User: The target is a DUF2384 domain-containing protein from Sphingomonadales: MTTQTPDAATTPTPARTAPGRRFTPRNAVRLAPDAAERQGRVTRLAIEALGASAAILFLNSEHDGLSDRPLPLATASEDGLQSVLRLLEPAAA

The starting design is a nanobody: QLQLVESGGGLVQAGGSMRLSCAASRNVDLANLGWHRQAPGKQRELVAKIVDGTPSYADSVKGRFTISRDNTKNTVYLQMNSLKVEDTAVYYCAARALENFRFYWGQGTQVTVSS

Modelled complex:
């Protein structure tokens, strides 16, 4: 019976979406811990730089100089995260 | 394209006040409005910004400077009170446009605080 203990360690906290931002919470999907940390960090920094509504648009839009949209790019690797953070800083040129 | 134009700089005595203005050349949505400054021989530093209507300030100017925005005019202001000689710098307006998320700088306005 696959459902006999649904809340034991065998039931992941079922992708439960925490109330709040439209970005994925830390454990809403089964991301590796480092990817989840990067996702949380880029989201927090974008909100600090742009405000909540503009951050959501930024994270999910294509931008010159990036190989993917910022949210998936930052989640995938540390290099991706750093590329996005550079774009959030005021440009020198 | 989008231009930001600063005004209001000049010479002021220490302890005095001055108000800077920055106007955008087009009526566009701006996400990150702020003021930066560069003193001689130093790196440009953030002074104040407004994000989601919430101002924030560098520690060196808290309590003395106030950033504000006139939502009807695409204009941002920096009210500078209790000015110190150390506030002498070129002040730059900066903003990020929502349409392309590019960052734009003004040409700068000189503020000189004499003792």

How does it sit on the target?

Advisor: The structures and binding effects here are all computed predictions, and none is an experimental finding. Numbering is sequential along each chain, with no antibody scheme.

The binder's CDR1 and CDR2 meet target residues 49 to 52. N32 hydrogen-bonds to the backbone of A49, V51 rests against A49 and L50, and D52 touches G51 and bonds to the backbone of A52.

In CDR3, F101 nestles among the target's L50, A54, L57, F58 and H63, L98 touches A54, and R102 forms a salt bridge with D64. Near the target's C-terminus, the binder's R96 lies against L88 and hydrogen-bonds to the backbones of L87 and L88. Its F103 and framework W105 meet P90, with W105 also bonding to the backbone of A91.

User: Indicate whether R96->I raises, lowers, or preserves binding to the target.

Advisor: It raises predicted binding. This CDR3 position gives up its hydrogen bonds to target L87 and L88 and settles against L50. The binder's F103 gains contact with target L88 and E89, while F101 leaves A54 and W105 loses its bond to A91. A nonpolar side chain beside L50 seems worth more than the lost bonds. This mutant becomes the parent, the design on which the next substitution is made.

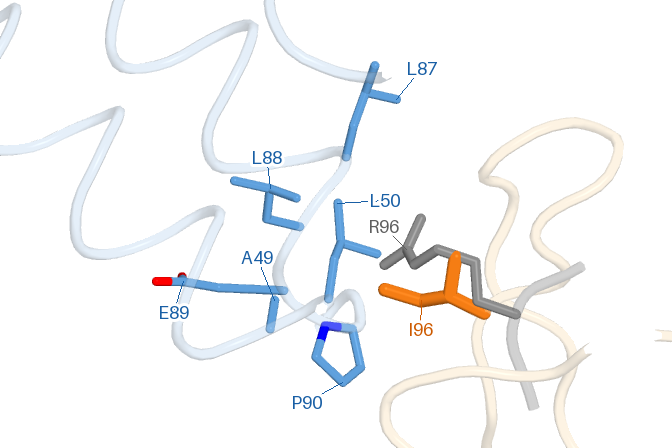
R96->I, with the old side chain gray, the new one orange, and target residues including L50, L87 and L88 blue. In every panel, a dashed line is a polar contact in that particular model; the description keeps to bonds found in a majority of the models.

User: Does the I96->S mutant bind the target more tightly than the parent does?

Advisor: No, it is predicted to bind far less tightly. Isoleucine touches target L50, but serine finds no lasting partner. The binder's A31 also loses L50, although F101 regains target A54. Serine is probably too small and polar to cover the leucine. The parent keeps I96.

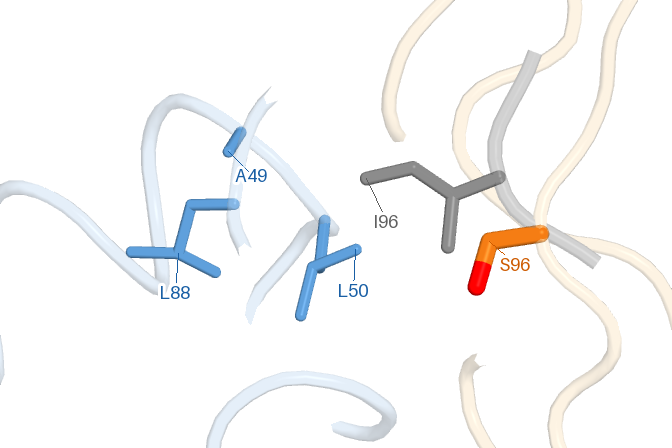
I96->S beside target A49, L50 and L88.

User: True or false: F103->V makes the nanobody a weaker binder.

Advisor: True, it is predicted to become weaker. The CDR3 phenylalanine spans target L88, E89 and P90, whereas valine reaches only P90. This stretch appears to suit a broad ring better than a short, branched side chain, so valine is not carried forward.

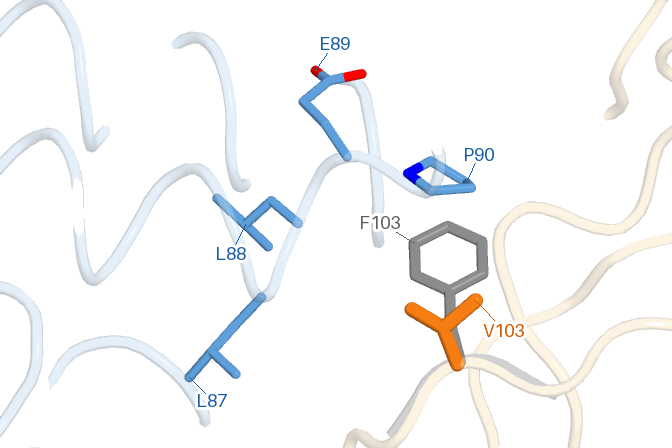
F103->V beside target L87, L88, E89 and P90.

User: State whether N32->Q is favourable or unfavourable for binding.

Advisor: Favourable, in the prediction. This CDR1 residue keeps its hydrogen bond to the backbone of target A49, though it no longer lies against that residue. The binder's K49 gains a bond to the backbone of target E48, and F101 touches target A54. The longer amide may keep its bond while letting its neighbours settle better. Q32 joins I96 in the parent.

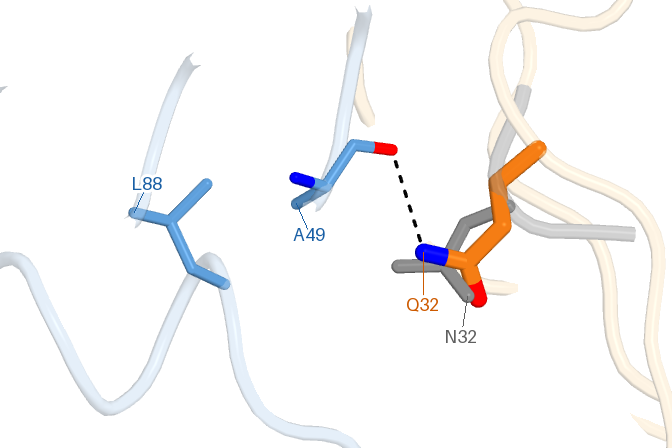
N32->Q beside target A49 and L88.

User: Tell me what F103->W does to affinity for the target.

Advisor: It raises the computed affinity. In this parent, phenylalanine touches target L88 and P90. Tryptophan covers those and E89, and hydrogen-bonds to the backbone of L87. Its larger ring and its NH donor, which phenylalanine lacks, plausibly both help at this helix end. W103 is carried forward.

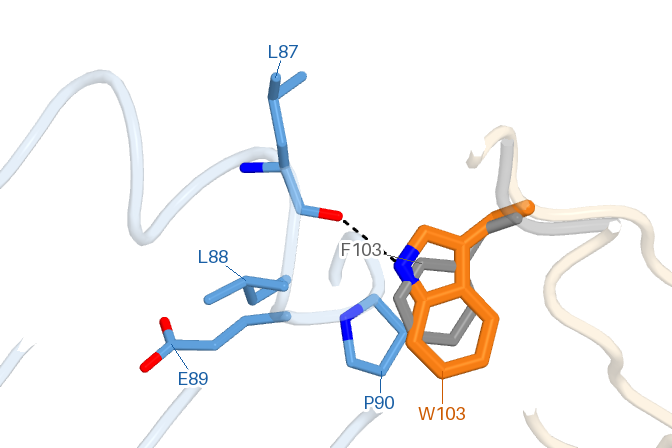
F103->W beside target L87, L88, E89 and P90.

User: Does S56->T make the binder–target association less stable?

Advisor: No, predicted stability is about the same. Neither side chain at this CDR2 position stays in contact with the target, so the extra methyl group presumably has little to act on. The parent keeps S56.

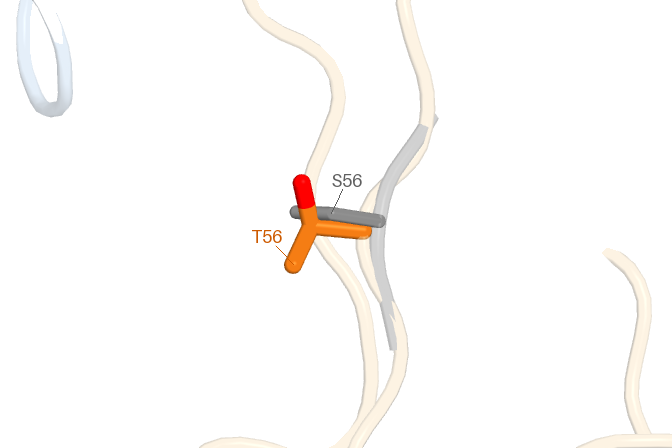
S56->T, with no target residue close enough to be drawn.

User: Indicate whether A31->K raises, lowers, or preserves binding.

Advisor: It lowers predicted binding. The CDR1 alanine touches target L50, and lysine reaches A54 as well. However, the binder's Q32 shifts its hydrogen bond from the backbone of target A49 to that of L88, now only resting against A49. The binder's K49 also loses its bond to E48, and F101 leaves A54. A long, charged side chain on this nonpolar patch may unsettle its neighbours. The parent is unchanged.

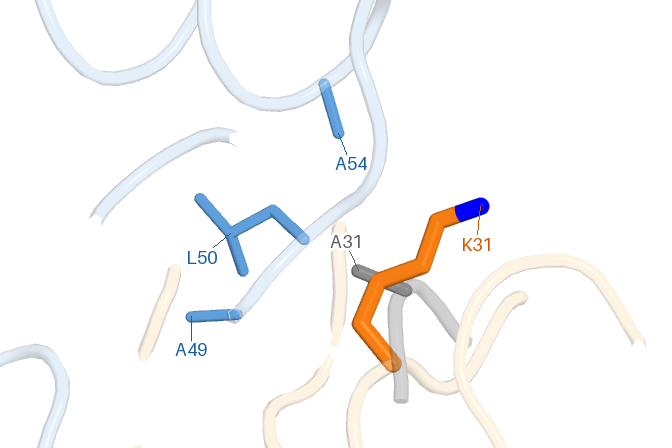
A31->K beside target A49, L50 and A54.

User: Does the F101->M mutant bind more tightly than the parent?

Advisor: No, less tightly, as modelled. The CDR3 ring contacts target L50, A54, L57, F58 and H63, while methionine retains only L50 and F58. The binder's R44 and D52 also lose their bonds to the backbones of target A91 and A52, respectively. Methionine is hydrophobic, but its slender, flexible chain probably fills this site less well. F101 stays.

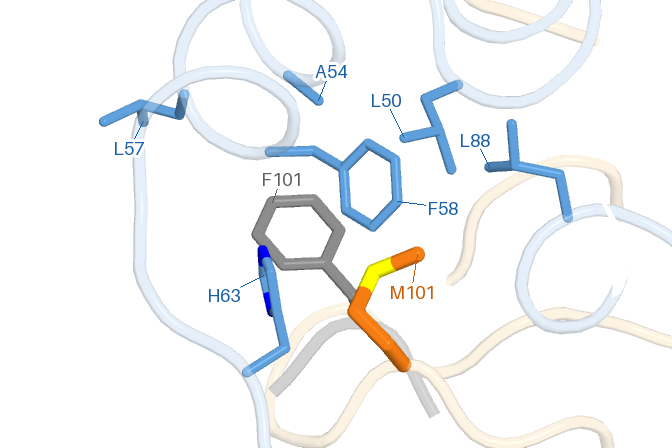
F101->M among target residues including L50, A54, L57, F58 and H63.

User: True or false: P55->T weakens binding.

Advisor: False; predicted binding barely shifts. Neither proline nor threonine at this CDR2 position engages the target in a lasting way. The binder's nearby D52 loses its bond to the backbone of target A52, which suggests that this bond contributes little. The parent keeps P55.

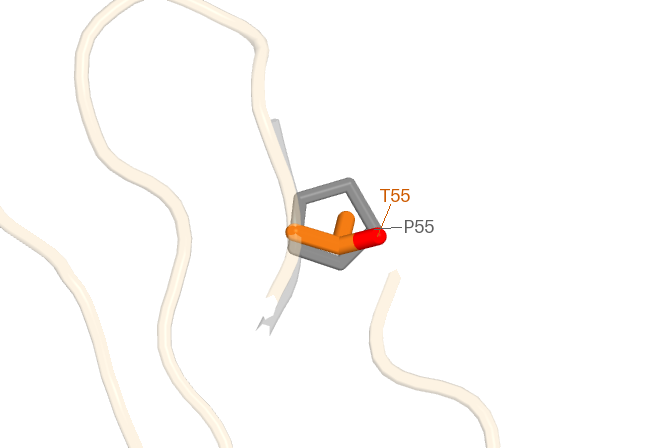
P55->T, with no target residue near enough to show.

User: Is Q32->V favourable or unfavourable for binding?

Advisor: It is predicted to be strongly unfavourable. Valine touches target L50, but its side chain cannot replace glutamine's hydrogen bond to the backbone of A49. The binder's A31 also loses L50, and R44 loses its bond to target A91. Position 32 seems to need a polar partner for the backbone, even with a leucine close by. Q32 stays.

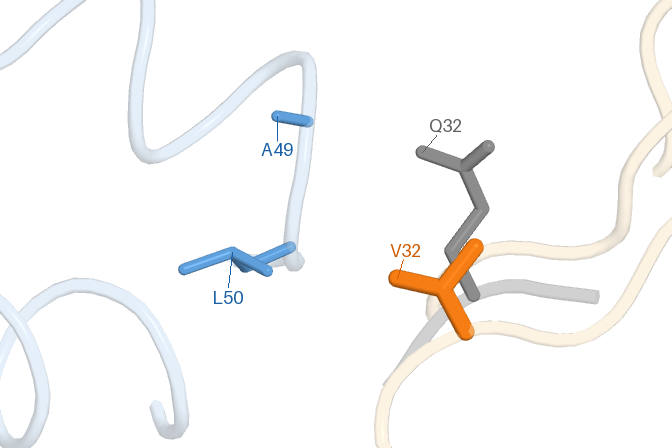
Q32->V beside target A49 and L50.

User: Tell me what A31->P does to affinity.

Advisor: It raises predicted affinity. Proline keeps alanine's contact with target L50 and adds A54. The binder's D52 gains target G51 and L98 gains L57, while H36 leaves P90, F101 leaves A54 and K49 loses its bond to E48.

Lysine at position 31 also reaches L50 and A54, so those contacts alone do not explain the gain. Proline is compact, leaves Q32 bonded to A49, and may stiffen CDR1 in a useful shape. The parent now carries P31, Q32, I96 and W103.

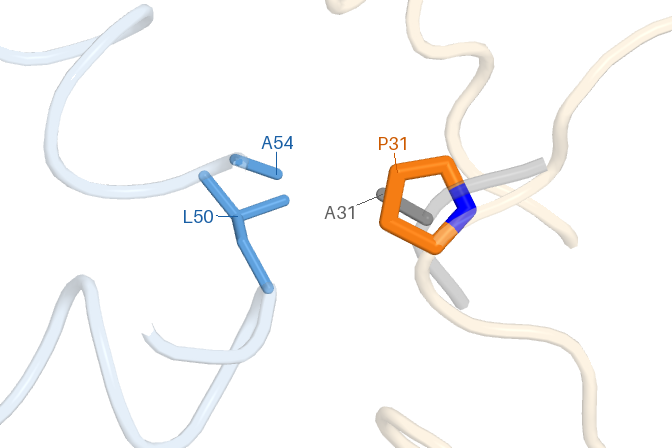
A31->P beside target L50 and A54.

User: Does W103->F make the association less stable?

Advisor: Yes, the modelled association becomes less stable. Phenylalanine still covers target L88, E89 and P90 but cannot bond to the backbone of L87. The binder's L98 also loses target L57, and new contacts from H36 to target P90 and V51 to target E48 do not compensate. This supports the inference that tryptophan's hydrogen bond matters. W103 stays.

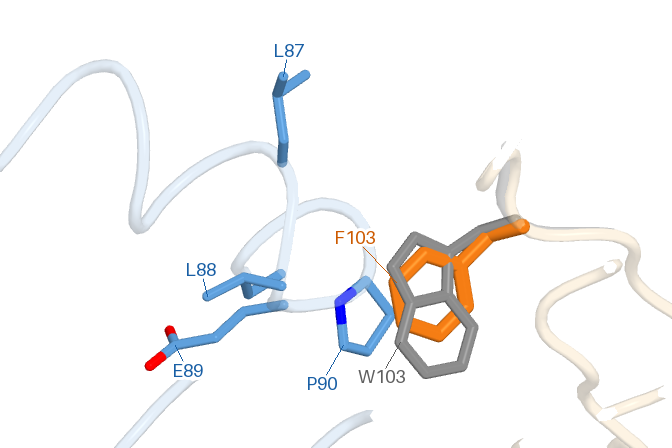
W103->F beside target L87, L88, E89 and P90.

User: Indicate whether F101->I raises, lowers, or preserves binding.

Advisor: It lowers computed binding. Isoleucine keeps target L50, F58 and H63 but loses L57, while the binder's H36 regains target P90. As with methionine, hydrophobicity alone seems insufficient without the ring's breadth. The parent keeps F101.

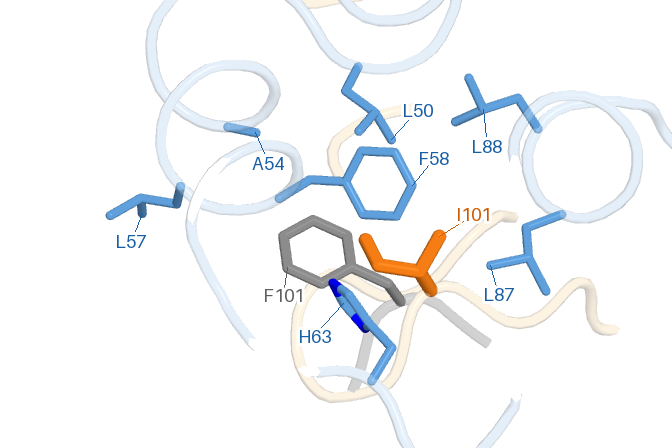
F101->I among target residues including L50, L57, F58 and H63.

User: Does the R102->K mutant bind more tightly than the parent?

Advisor: No, it is expected to bind about as tightly. Either side chain at this CDR3 position forms the salt bridge with target D64, though with lysine the binder's L98 loses target L57. The shared positive charge probably makes them interchangeable here. The parent keeps R102.

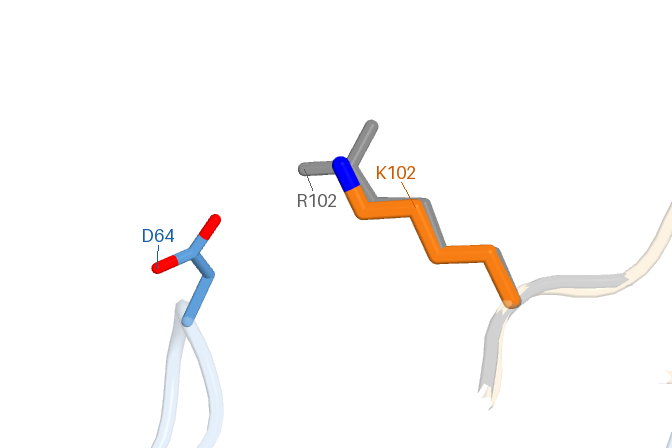
R102->K beside target D64.

User: True or false: with P31 now in the parent, Q32->V weakens binding.

Advisor: True, predicted binding again becomes far weaker. Valine trades the hydrogen bond to target A49 for contact with L50, and the binder's P31 loses L50, although F101 regains target A54. With either alanine or proline next door, valine appears both to remove a useful bond and to displace its neighbour. Q32 stays.

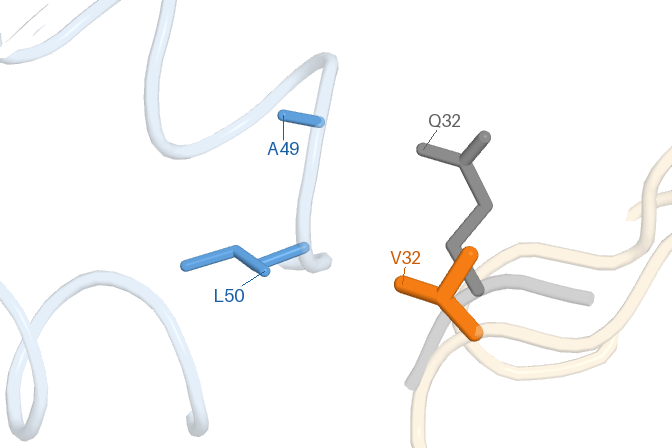
Q32->V with target A49 and L50.

User: State whether P31->M is favourable or unfavourable for binding.

Advisor: Unfavourable, by prediction. Proline rests on target L50 and A54, while methionine holds no persistent contact. The binder's Q32 moves against L50 and bonds to its backbone instead of A49's. D52 loses target G51 and L98 loses L57, although K49 regains its bond to E48. Both methionine and lysine redirect Q32, suggesting that long, flexible side chains fit poorly here. P31 stays.

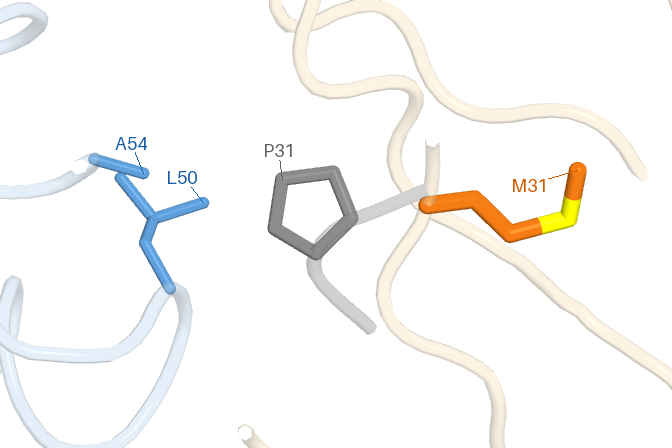
P31->M beside target L50 and A54.

User: Which design comes out best overall?

Advisor: The one carrying A31->P, N32->Q, R96->I and F103->W: QLQLVESGGGLVQAGGSMRLSCAASRNVDLPQLGWHRQAPGKQRELVAKIVDGTPSYADSVKGRFTISRDNTKNTVYLQMNSLKVEDTAVYYCAAIALENFRWYWGQGTQVTVSS

It is predicted to bind far better than the starting design, and its interface is modelled with confidence.

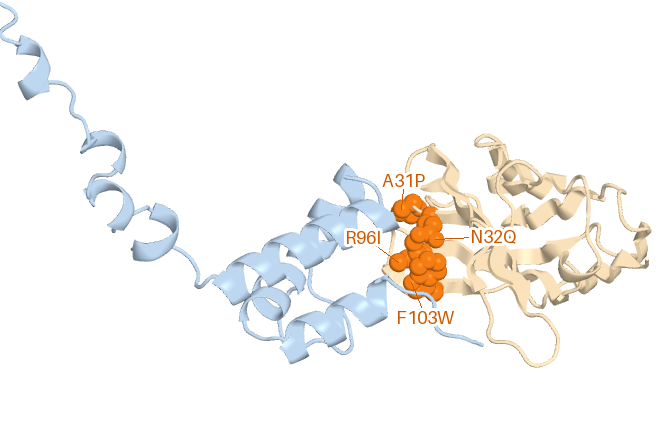
The whole final complex, with the target pale blue, the binder pale orange, and side chains that differ from the start as orange spheres.

User: What does this target want from a binder?

Advisor: The predictions favour well-fitted nonpolar cover around target L50 and the neighbouring A54, L57 and F58. On the binder, that means compact proline at 31, isoleucine at 96 and an aromatic ring at 101. V51 and L98 also touch this patch, and W105 meets target P90, but no mutant tests them.

Around that patch, they favour hydrogen bonds to the target's backbone: glutamine at 32 for A49, and tryptophan at 103 for L87, with its ring lying along L88 to P90. Either arginine or lysine at 102 pairs with target D64, and threonine at 55 or 56, off the interface, makes little difference.

The largest predicted losses come from serine at 96 and valine at 32. The predictions also argue against long, flexible side chains at 31, giving up the ring at 101, and shrinking the side chain at 103.